The target is ribonuclease H from Planctomycetota, possibly a single domain of the protein: MSVLTPAEILSVLESAPERELTPEPLALSEGTEAPQVLLFSDGGASPNPGPGGWAFILRSAAPDSEGRLLEVEGAGAVAETTNNRMELTAVIRGLLHLQRSCRILLVSDSQYVLKGLSEWLPGWKRKNWINSKRKPVLNSDLWKILDHLSTQHQITCQWTRGHAGHAENERCDHLVGQIRAEHFGGLG

The starting design is a 63-residue minibinder: MIFVFEERFRDRRFSPAGSFYVRYRVDASSLESLREFFDLFGPPRSRAARRALRAFERYFRRR

Structure prediction before any mutation:
Amino acid sequence: MSVLTPAEILSVLESAPERELTPEPLALSEGTEAPQVLLFSDGGASPNPGPGGWAFILRSAAPDSEGRLLEVEGAGAVAETTNNRMELTAVIRGLLHLQRSCRILLVSDSQYVLKGLSEWLPGWKRKNWINSKRKPVLNSDLWKILDHLSTQHQITCQWTRGHAGHAENERCDHLVGQIRAEHFGGLG
Amino acid sequence: MIFVFEERFRDRRFSPAGSFYVRYRVDASSLESLREFFDLFGPPRSRAARRALRAFERYFRRR
Repeated sequence: MSVLTPAEILSVLESAPERELTPEPLALSEGTEAPQVLLFSDGGASPNPGPGGWAFILRSAAPDSEGRLLEVEGAGAVAETTNNRMELTAVIRGLLHLQRSCRILLVSDSQYVLKGLSEWLPGWKRKNWINSKRKPVLNSDLWKILDHLSTQHQITCQWTRGHAGHAENERCDHLVGQIRAEHFGGLG
Repeated sequence: MIFVFEERFRDRRFSPAGSFYVRYRVDASSLESLREFFDLFGPPRSRAARRALRAFERYFRRR
């Protein structure tokens, strides 16, 4: 059942004291020596709106001195949310977990997130978060956080087709399903 | 050797009533490899995770 390192030190840790994560300024890495990281993300709500979940996988693009994988995954559930809020949350939580300014390849099947990062943010900021229909930008609370985090890293975006893309995004989808089932009993 | 441990965080900003977890999966072969991992993803913050790390450090020091 467990993925354990036998005998030496670790048992599967069931829980840690709950901790609040807030954005903190990071020390930016100088030059081109910033660590390279892959960030895979997925999120959704079913029904939408409704109960949802988010997941990320962070992977160092440079394995350790023995070529071994350095990886972190995270997941959470939210009782009342939307697909787009969960996609944003997955990316935000992944970025918040990094302790250093990084060069990041963000792999996502969310055109909403990727277009926001690559295309829409400058205009939203210039217009004080009012969209072209003269209404507040949807999810501006999350977009403001992501905008701040995006200035701390060097992010390149890569789109992938959902359900048929990278194995890592499929793993994120599995984690989302798993966390939703654990919290909401597979509502269905 | 693969070390797996989990930390749980309160999600006041995005899910006020809930929490989320982060699961660390590190295939470490030495203390240097583990230091590289924590420099990027953060050192363990829980008492249980720190206790596990200390046990791991003792294992490698005895080798």

The site centres on an exposed target strand, where Glu71, Glu73 and Ala75 pair backbone to backbone with the binder's second strand. On one side, the binder's first helix meets a hydrophobic patch around target Leu58, Leu70, Val72 and Leu98. On the other, a binder loop approaches the target helix carrying Thr89, Ile92 and Arg93. All structures here are computer models, and the effects on binding are predicted from them rather than measured.

## Variant 1: the second strand

In this binder, p.Val26Gly is predicted to boost binding, and the variant becomes the reference. Binder Val26 only grazes target Leu70, and glycine lightly touches Leu69 and Leu70. The pose shifts: binder Phe3 gains packing on target Leu70 and binder Phe41 on target Val37, while binder Tyr24 stops packing on target His97. The benefit may come from this resettling.

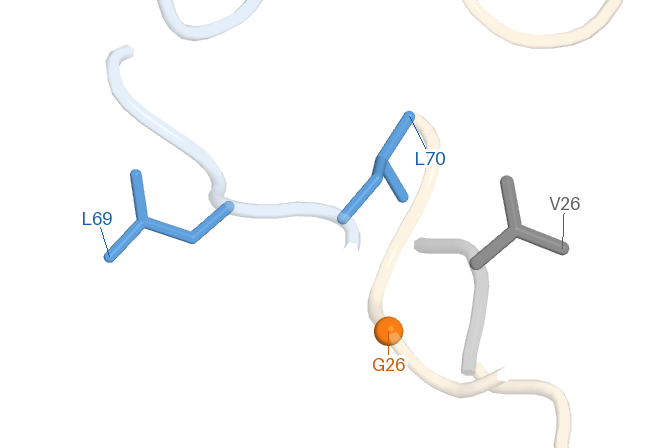
The p.Val26Gly mutation near target Leu69 and Leu70, with the old side chain in gray, the new in orange and target residues in blue. In every panel, a dashed line is a polar contact in that particular model; the text counts only contacts that most of the models share.

## Variant 2: positions 17, 20 and 29

Against the reference, p.Ala17Asp + p.Phe20Tyr + p.Ser29Leu is predicted to give a poorer binder. Binder Tyr20 keeps the phenylalanine's packing on target Trp54 and Arg93 and adds a hydrogen bond to Arg93. Binder position 17 has no steady contact before or after. Leucine at 29 lacks serine's hydrogen bonds to target Asp64, a plausible cost, though it is not isolated.

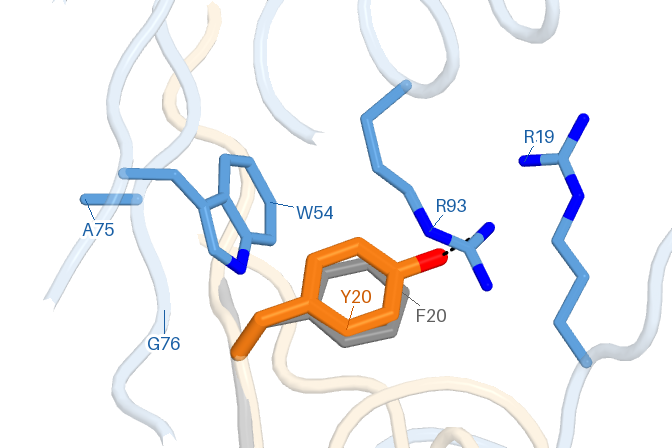
The p.Phe20Tyr mutation near target Trp54 and Arg93.

## Variant 3: aromatic side chains

For p.Tyr21Lys + p.Tyr24Asn + p.Phe41Tyr, the model expects binding to fall sharply, and it cannot place the binder reliably. In the reference, binder Tyr21 packs on target Ala75 and Ile179, Tyr24 contacts target Val72 and His97, and Phe41 sits in the hydrophobic patch. Removing two rings and adding a hydroxyl to the third probably weakens these anchors, but their shares cannot be separated.

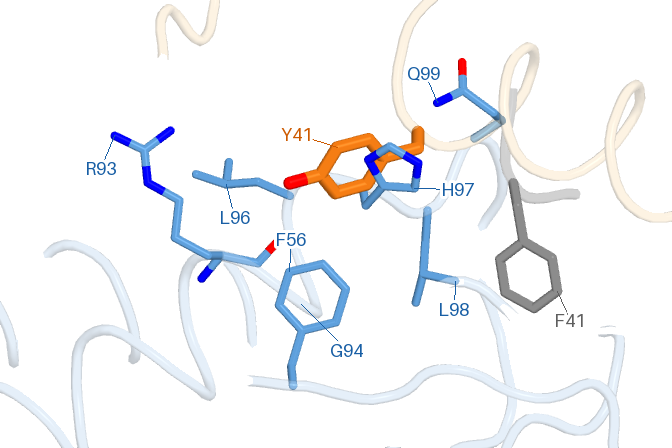
The p.Phe41Tyr mutation near target His97 and Leu98, with the variant laid onto the earlier pose.

## Variant 4: loop, strand and helix

The combination p.Phe14Ile + p.Arg23His + p.Phe37Asp greatly reduces predicted binding, again leaving no trustworthy pose. In the reference, binder Phe14 only brushes target Arg93, Arg23 forms a salt bridge with target Glu73, and Phe37 packs on target Leu70, Glu71 and Val72. Aspartate seems ill suited to that largely nonpolar, partly acidic surface, although the other mutations may contribute.

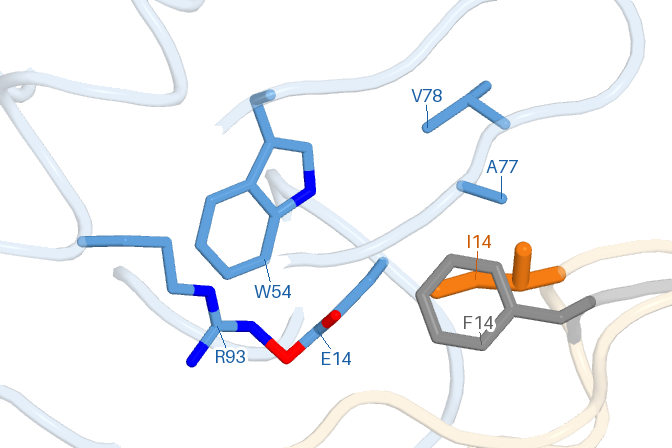
The p.Phe14Ile mutation near target Trp54, Val78 and Arg93.

## Variant 5: positions 13, 14 and 23

Relative to the reference, p.Arg13Ala + p.Phe14Trp + p.Arg23Val leaves predicted binding about the same, and is not kept. In a shifted pose, binder Ala13 packs on target Val12, ending a like-charge approach to target Arg93, and Trp14 packs on target Thr89, Arg93 and Leu142. Binder Val23 retains the backbone bond to target Glu73 but not the salt bridge. Gains and losses may cancel.

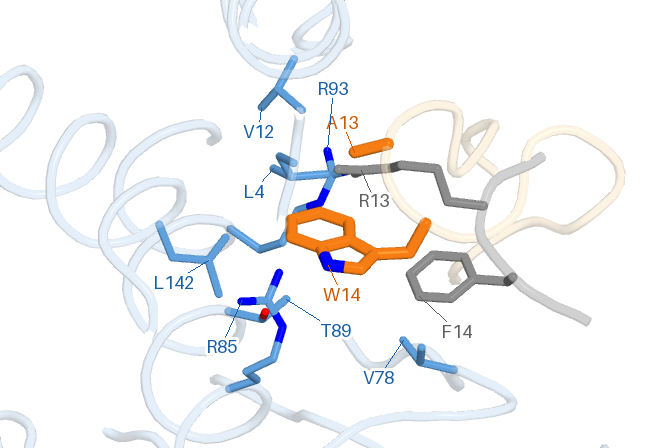
The p.Arg13Ala + p.Phe14Trp mutations near target Val12, Thr89, Arg93 and Leu142, with the old binder laid onto the new pose.

## Variant 6: positions 16 to 18

For p.Pro16Asp + p.Ala17Ser + p.Gly18Pro, the model expects binding to rise, making this the new reference. None of the original residues holds a steady target contact. Binder Asp16 now forms a salt bridge with target Arg85 and packs on Thr89 and Leu142, despite the nearby acidic Asp141. Binder Ser17 packs on target Trp54 and hydrogen-bonds to Arg93. Binder Pro18 only skims target Val78 but may stiffen the loop, whose new polar groups appear to suit the target's arginines.

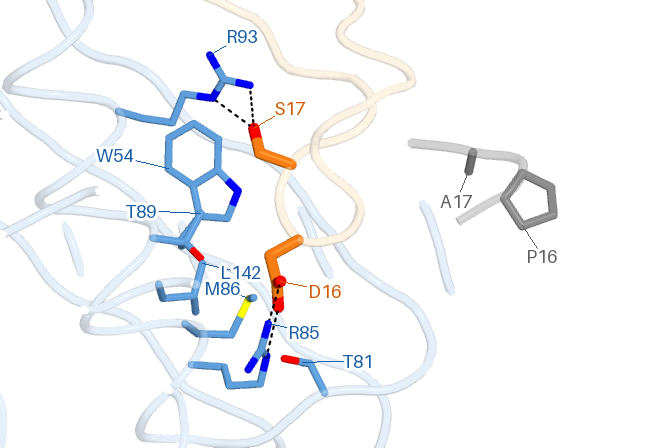
The p.Pro16Asp + p.Ala17Ser mutations near target Trp54, Arg85, Thr89 and Arg93, with the old binder laid onto the new pose.

## Variant 7: positions 28, 29 and 39

In this binder, p.Ala28Val + p.Ser29Asp + p.Asp39Ala is predicted to strengthen binding, and all three mutations are carried forward. Binder position 29 trades hydrogen bonds to target Asp64 for a salt bridge with Arg68, while positions 28 and 39 remain marginal contacts. Packing also rearranges: binder Tyr24 regains target His97, but binder Phe37 loses target Val72. The new charge pair is a likely, though unproven, contributor.

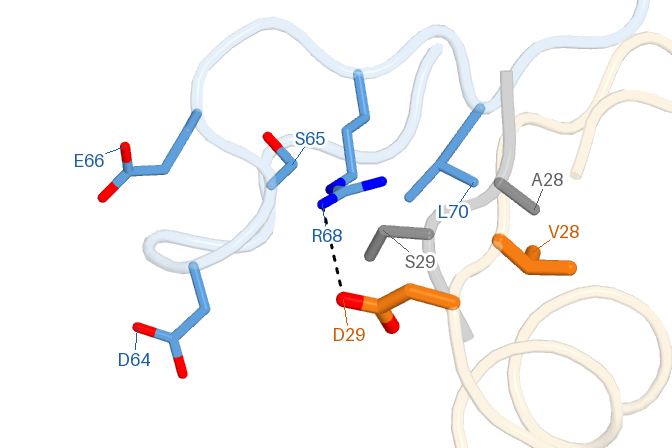
The p.Ala28Val + p.Ser29Asp mutations near target Asp64, Arg68 and Leu70.

## Variant 8: position 11

Against the reference, p.Asp11Ser is predicted to leave the binder essentially unchanged, and is not adopted. Binder Asp11's salt bridge with target Arg93 gives way to glancing contacts, while binder Phe14 gains packing on target Thr89. The bridge therefore appears dispensable or easily offset.

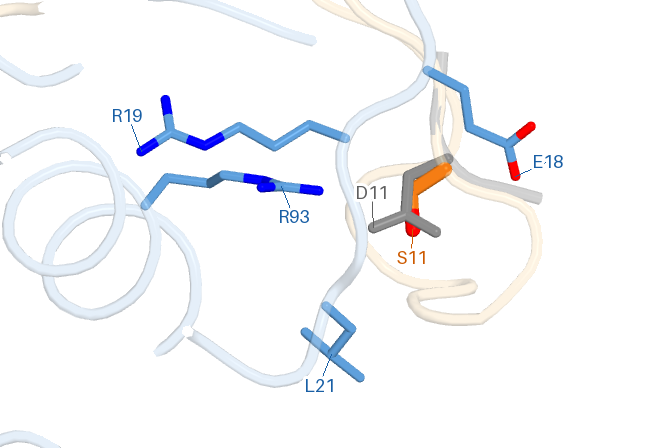
The p.Asp11Ser mutation near target Arg19 and Arg93, with the old binder laid onto the new pose.

## Variant 9: positions 20, 41 and 42

For p.Phe20Tyr + p.Phe41Leu + p.Gly42Ala, binding is expected to fall. Binder Tyr20 again adds a hydrogen bond to target Arg93, and position 42 still only brushes target Gln99. The pose shifts, and binder Leu41 keeps target Leu58 and Val72 but loses Leu98, as does binder Leu40. Leucine may underfill the patch, but Tyr20, shared with variant 2, could also be responsible.

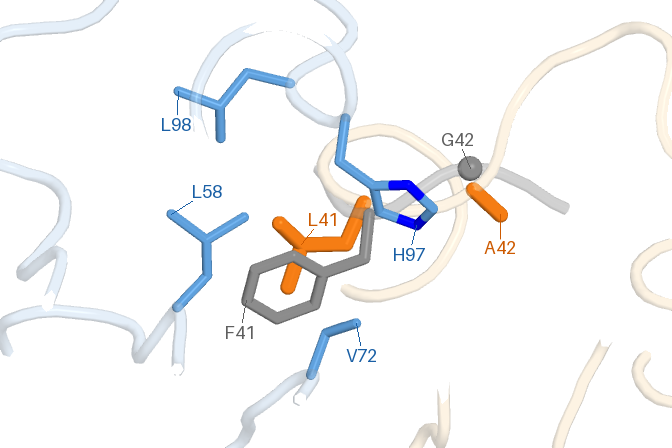
The p.Phe41Leu + p.Gly42Ala mutations near target Leu58, Val72 and Leu98, with the old binder laid onto the new pose.

## Variant 10: positions 12, 19 and 33

Here p.Arg12Pro + p.Ser19Gly + p.Ser33Ala reduces predicted binding. None of these binder positions has more than a faint target contact, before or after. The pose nevertheless moves, and although binder Arg8 gains a salt bridge with target Glu182, binder Asp16 loses target Arg85 and Thr89. An altered loop backbone may be the cause.

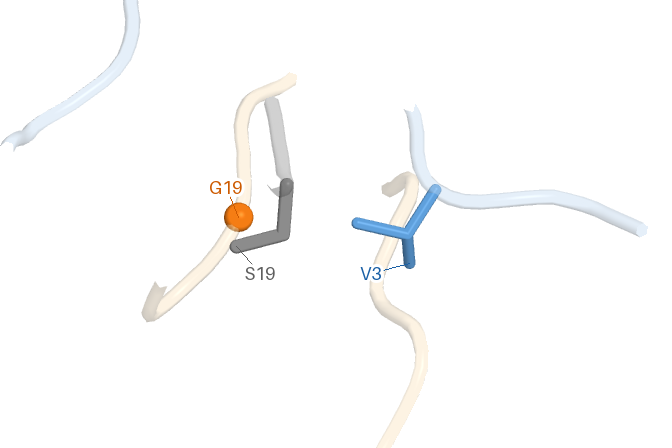
The p.Ser19Gly mutation, with target Val3 drawn.

## Variant 11: positions 10, 11 and 15

Compared with the reference, p.Arg10Asp + p.Asp11Ser + p.Ser15Leu is predicted to make a weaker binder. Binder position 10 stays clear of the target, and Ser11 again gives up the bridge to target Arg93, a change tolerated alone. Binder Leu15 newly packs on target Ile92 and Arg93, but Phe14 loses target Ile92 and Leu142, and Asp16 loses target Thr89. The leucine may displace its neighbours.

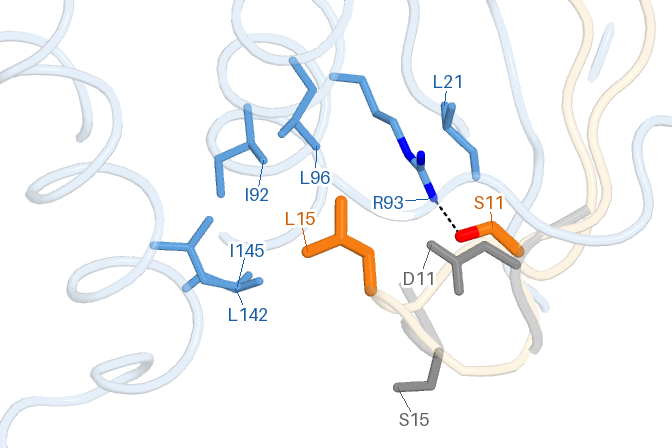
The p.Asp11Ser + p.Ser15Leu mutations near target Ile92 and Arg93, with the old binder laid onto the new pose.

## Variant 12: position 19

For p.Ser19Gly alone, the model expects binding to drop. Serine and glycine both merely graze target Gly76 and Ala77, yet binder Asp16 again loses target Arg85 and Thr89, and Phe14 loses target Ile92. The more flexible glycine probably supports the adjoining loop less well, which could also account for variant 10.

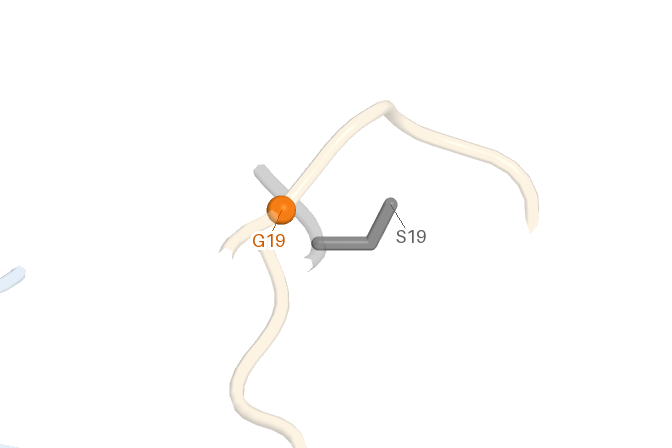
The p.Ser19Gly mutation, with no target residue close enough to draw.

## Variant 13: position 16

In this binder, p.Asp16Val is predicted to reduce binding. Valine cannot form the salt bridge with target Arg85 and scarcely reaches Thr89 and Leu142. As the pose shifts, binder Asp11 loses its bridge to target Arg93, and Phe14 leaves target Ile92 and Leu142. This single mutation suggests that the aspartate secures the whole loop.

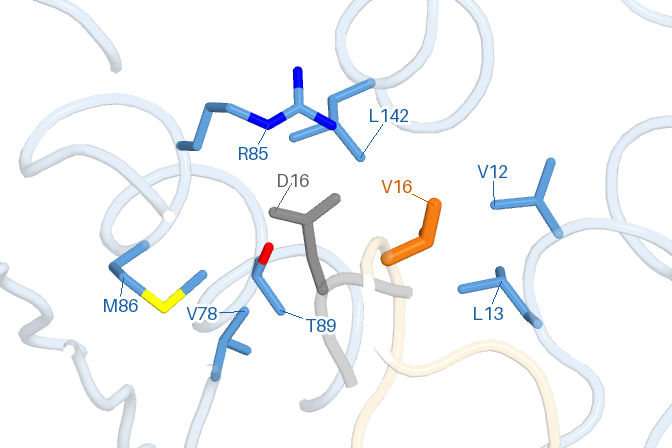
The p.Asp16Val mutation near target Arg85, Thr89 and Leu142.

## Variant 14: positions 13, 18 and 19

Against the reference, p.Arg13Phe + p.Pro18Glu + p.Ser19Gly yields a poorer predicted binder. In a shifted pose, binder position 13 moves from target Ala7 onto Ile9, Thr89, Ile92 and Arg93, and binder Glu18 reaches target His183. However, binder Phe14 loses target Ile92 and Arg93, and Asp16 loses its bridge to target Arg85, as in every Gly19 variant. The added packing apparently fails to compensate.

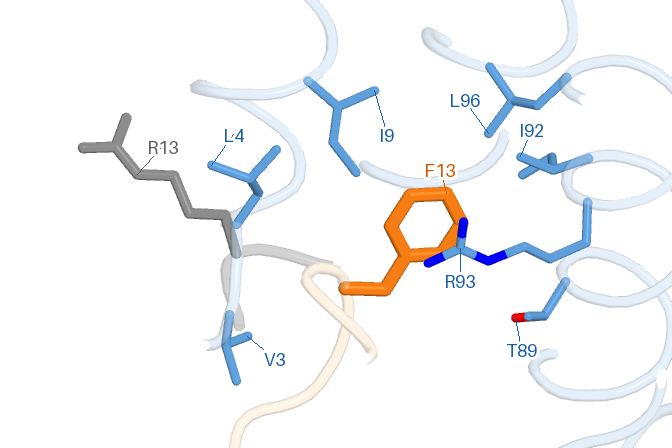
The p.Arg13Phe mutation near target Ile9, Thr89, Ile92 and Arg93, with the old binder laid onto the new pose.

## Variant 15: position 33

For p.Ser33Ala, the model expects binding to hold, and the reference stays. Neither side chain at this binder helix position contacts the target steadily, consistent with a neutral exchange.

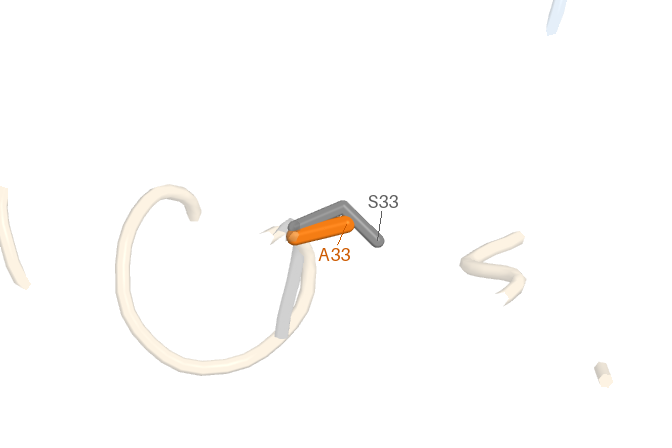
The p.Ser33Ala mutation, with the old binder laid onto the new pose and no target residue close enough to draw.

## The resulting design

The best design is variant 7, which carries p.Pro16Asp + p.Ala17Ser + p.Gly18Pro + p.Val26Gly + p.Ala28Val + p.Ser29Asp + p.Asp39Ala. It has a confidently modelled interface and is predicted to bind far better than the start.

Its sequence is: MIFVFEERFRDRRFSDSPSFYVRYRGDVDSLESLREFFALFGPPRSRAARRALRAFERYFRRR

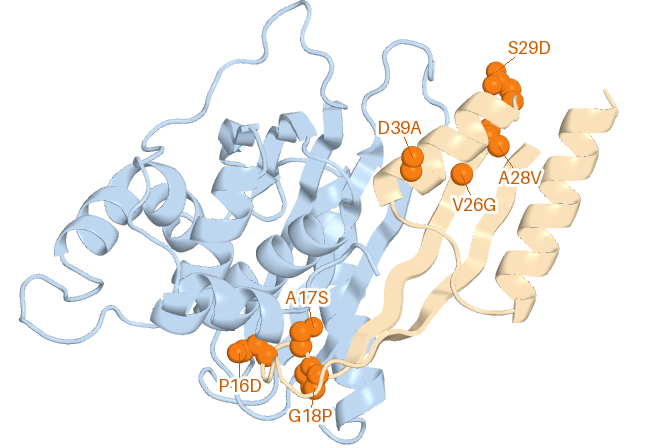
The final complex, with the target pale blue, the binder pale orange and side chains that differ from the start as orange spheres.

The predictions favor a binder strand whose positions 21, 23, 25 and 27 pair with the backbone of target Ala75, Glu73, Glu71 and Leu69, with glycine preferred to valine at binder position 26. Aromatic side chains supply much of the packing: binder Phe20 on target Trp54 and Arg93, Tyr21 on target Ile179, Tyr24 on target Val72 and His97, and Phe37 and Phe41 on the hydrophobic patch. Variants that change these positions fare worse in the models, though none tests one alone.

Towards the target's arginines, the predictions favor small acidic or polar binder residues: Asp16 for Arg85, Ser17 for Arg93, and Asp27 and Asp29 for Arg68. Binder positions 11 and 33 tolerate the changes tried. The clearest things to avoid are valine at 16 and glycine at 19. More tentatively, the models disfavor polar groups in the hydrophobic patch, and added loop bulk that pulls binder Phe14 off target Ile92.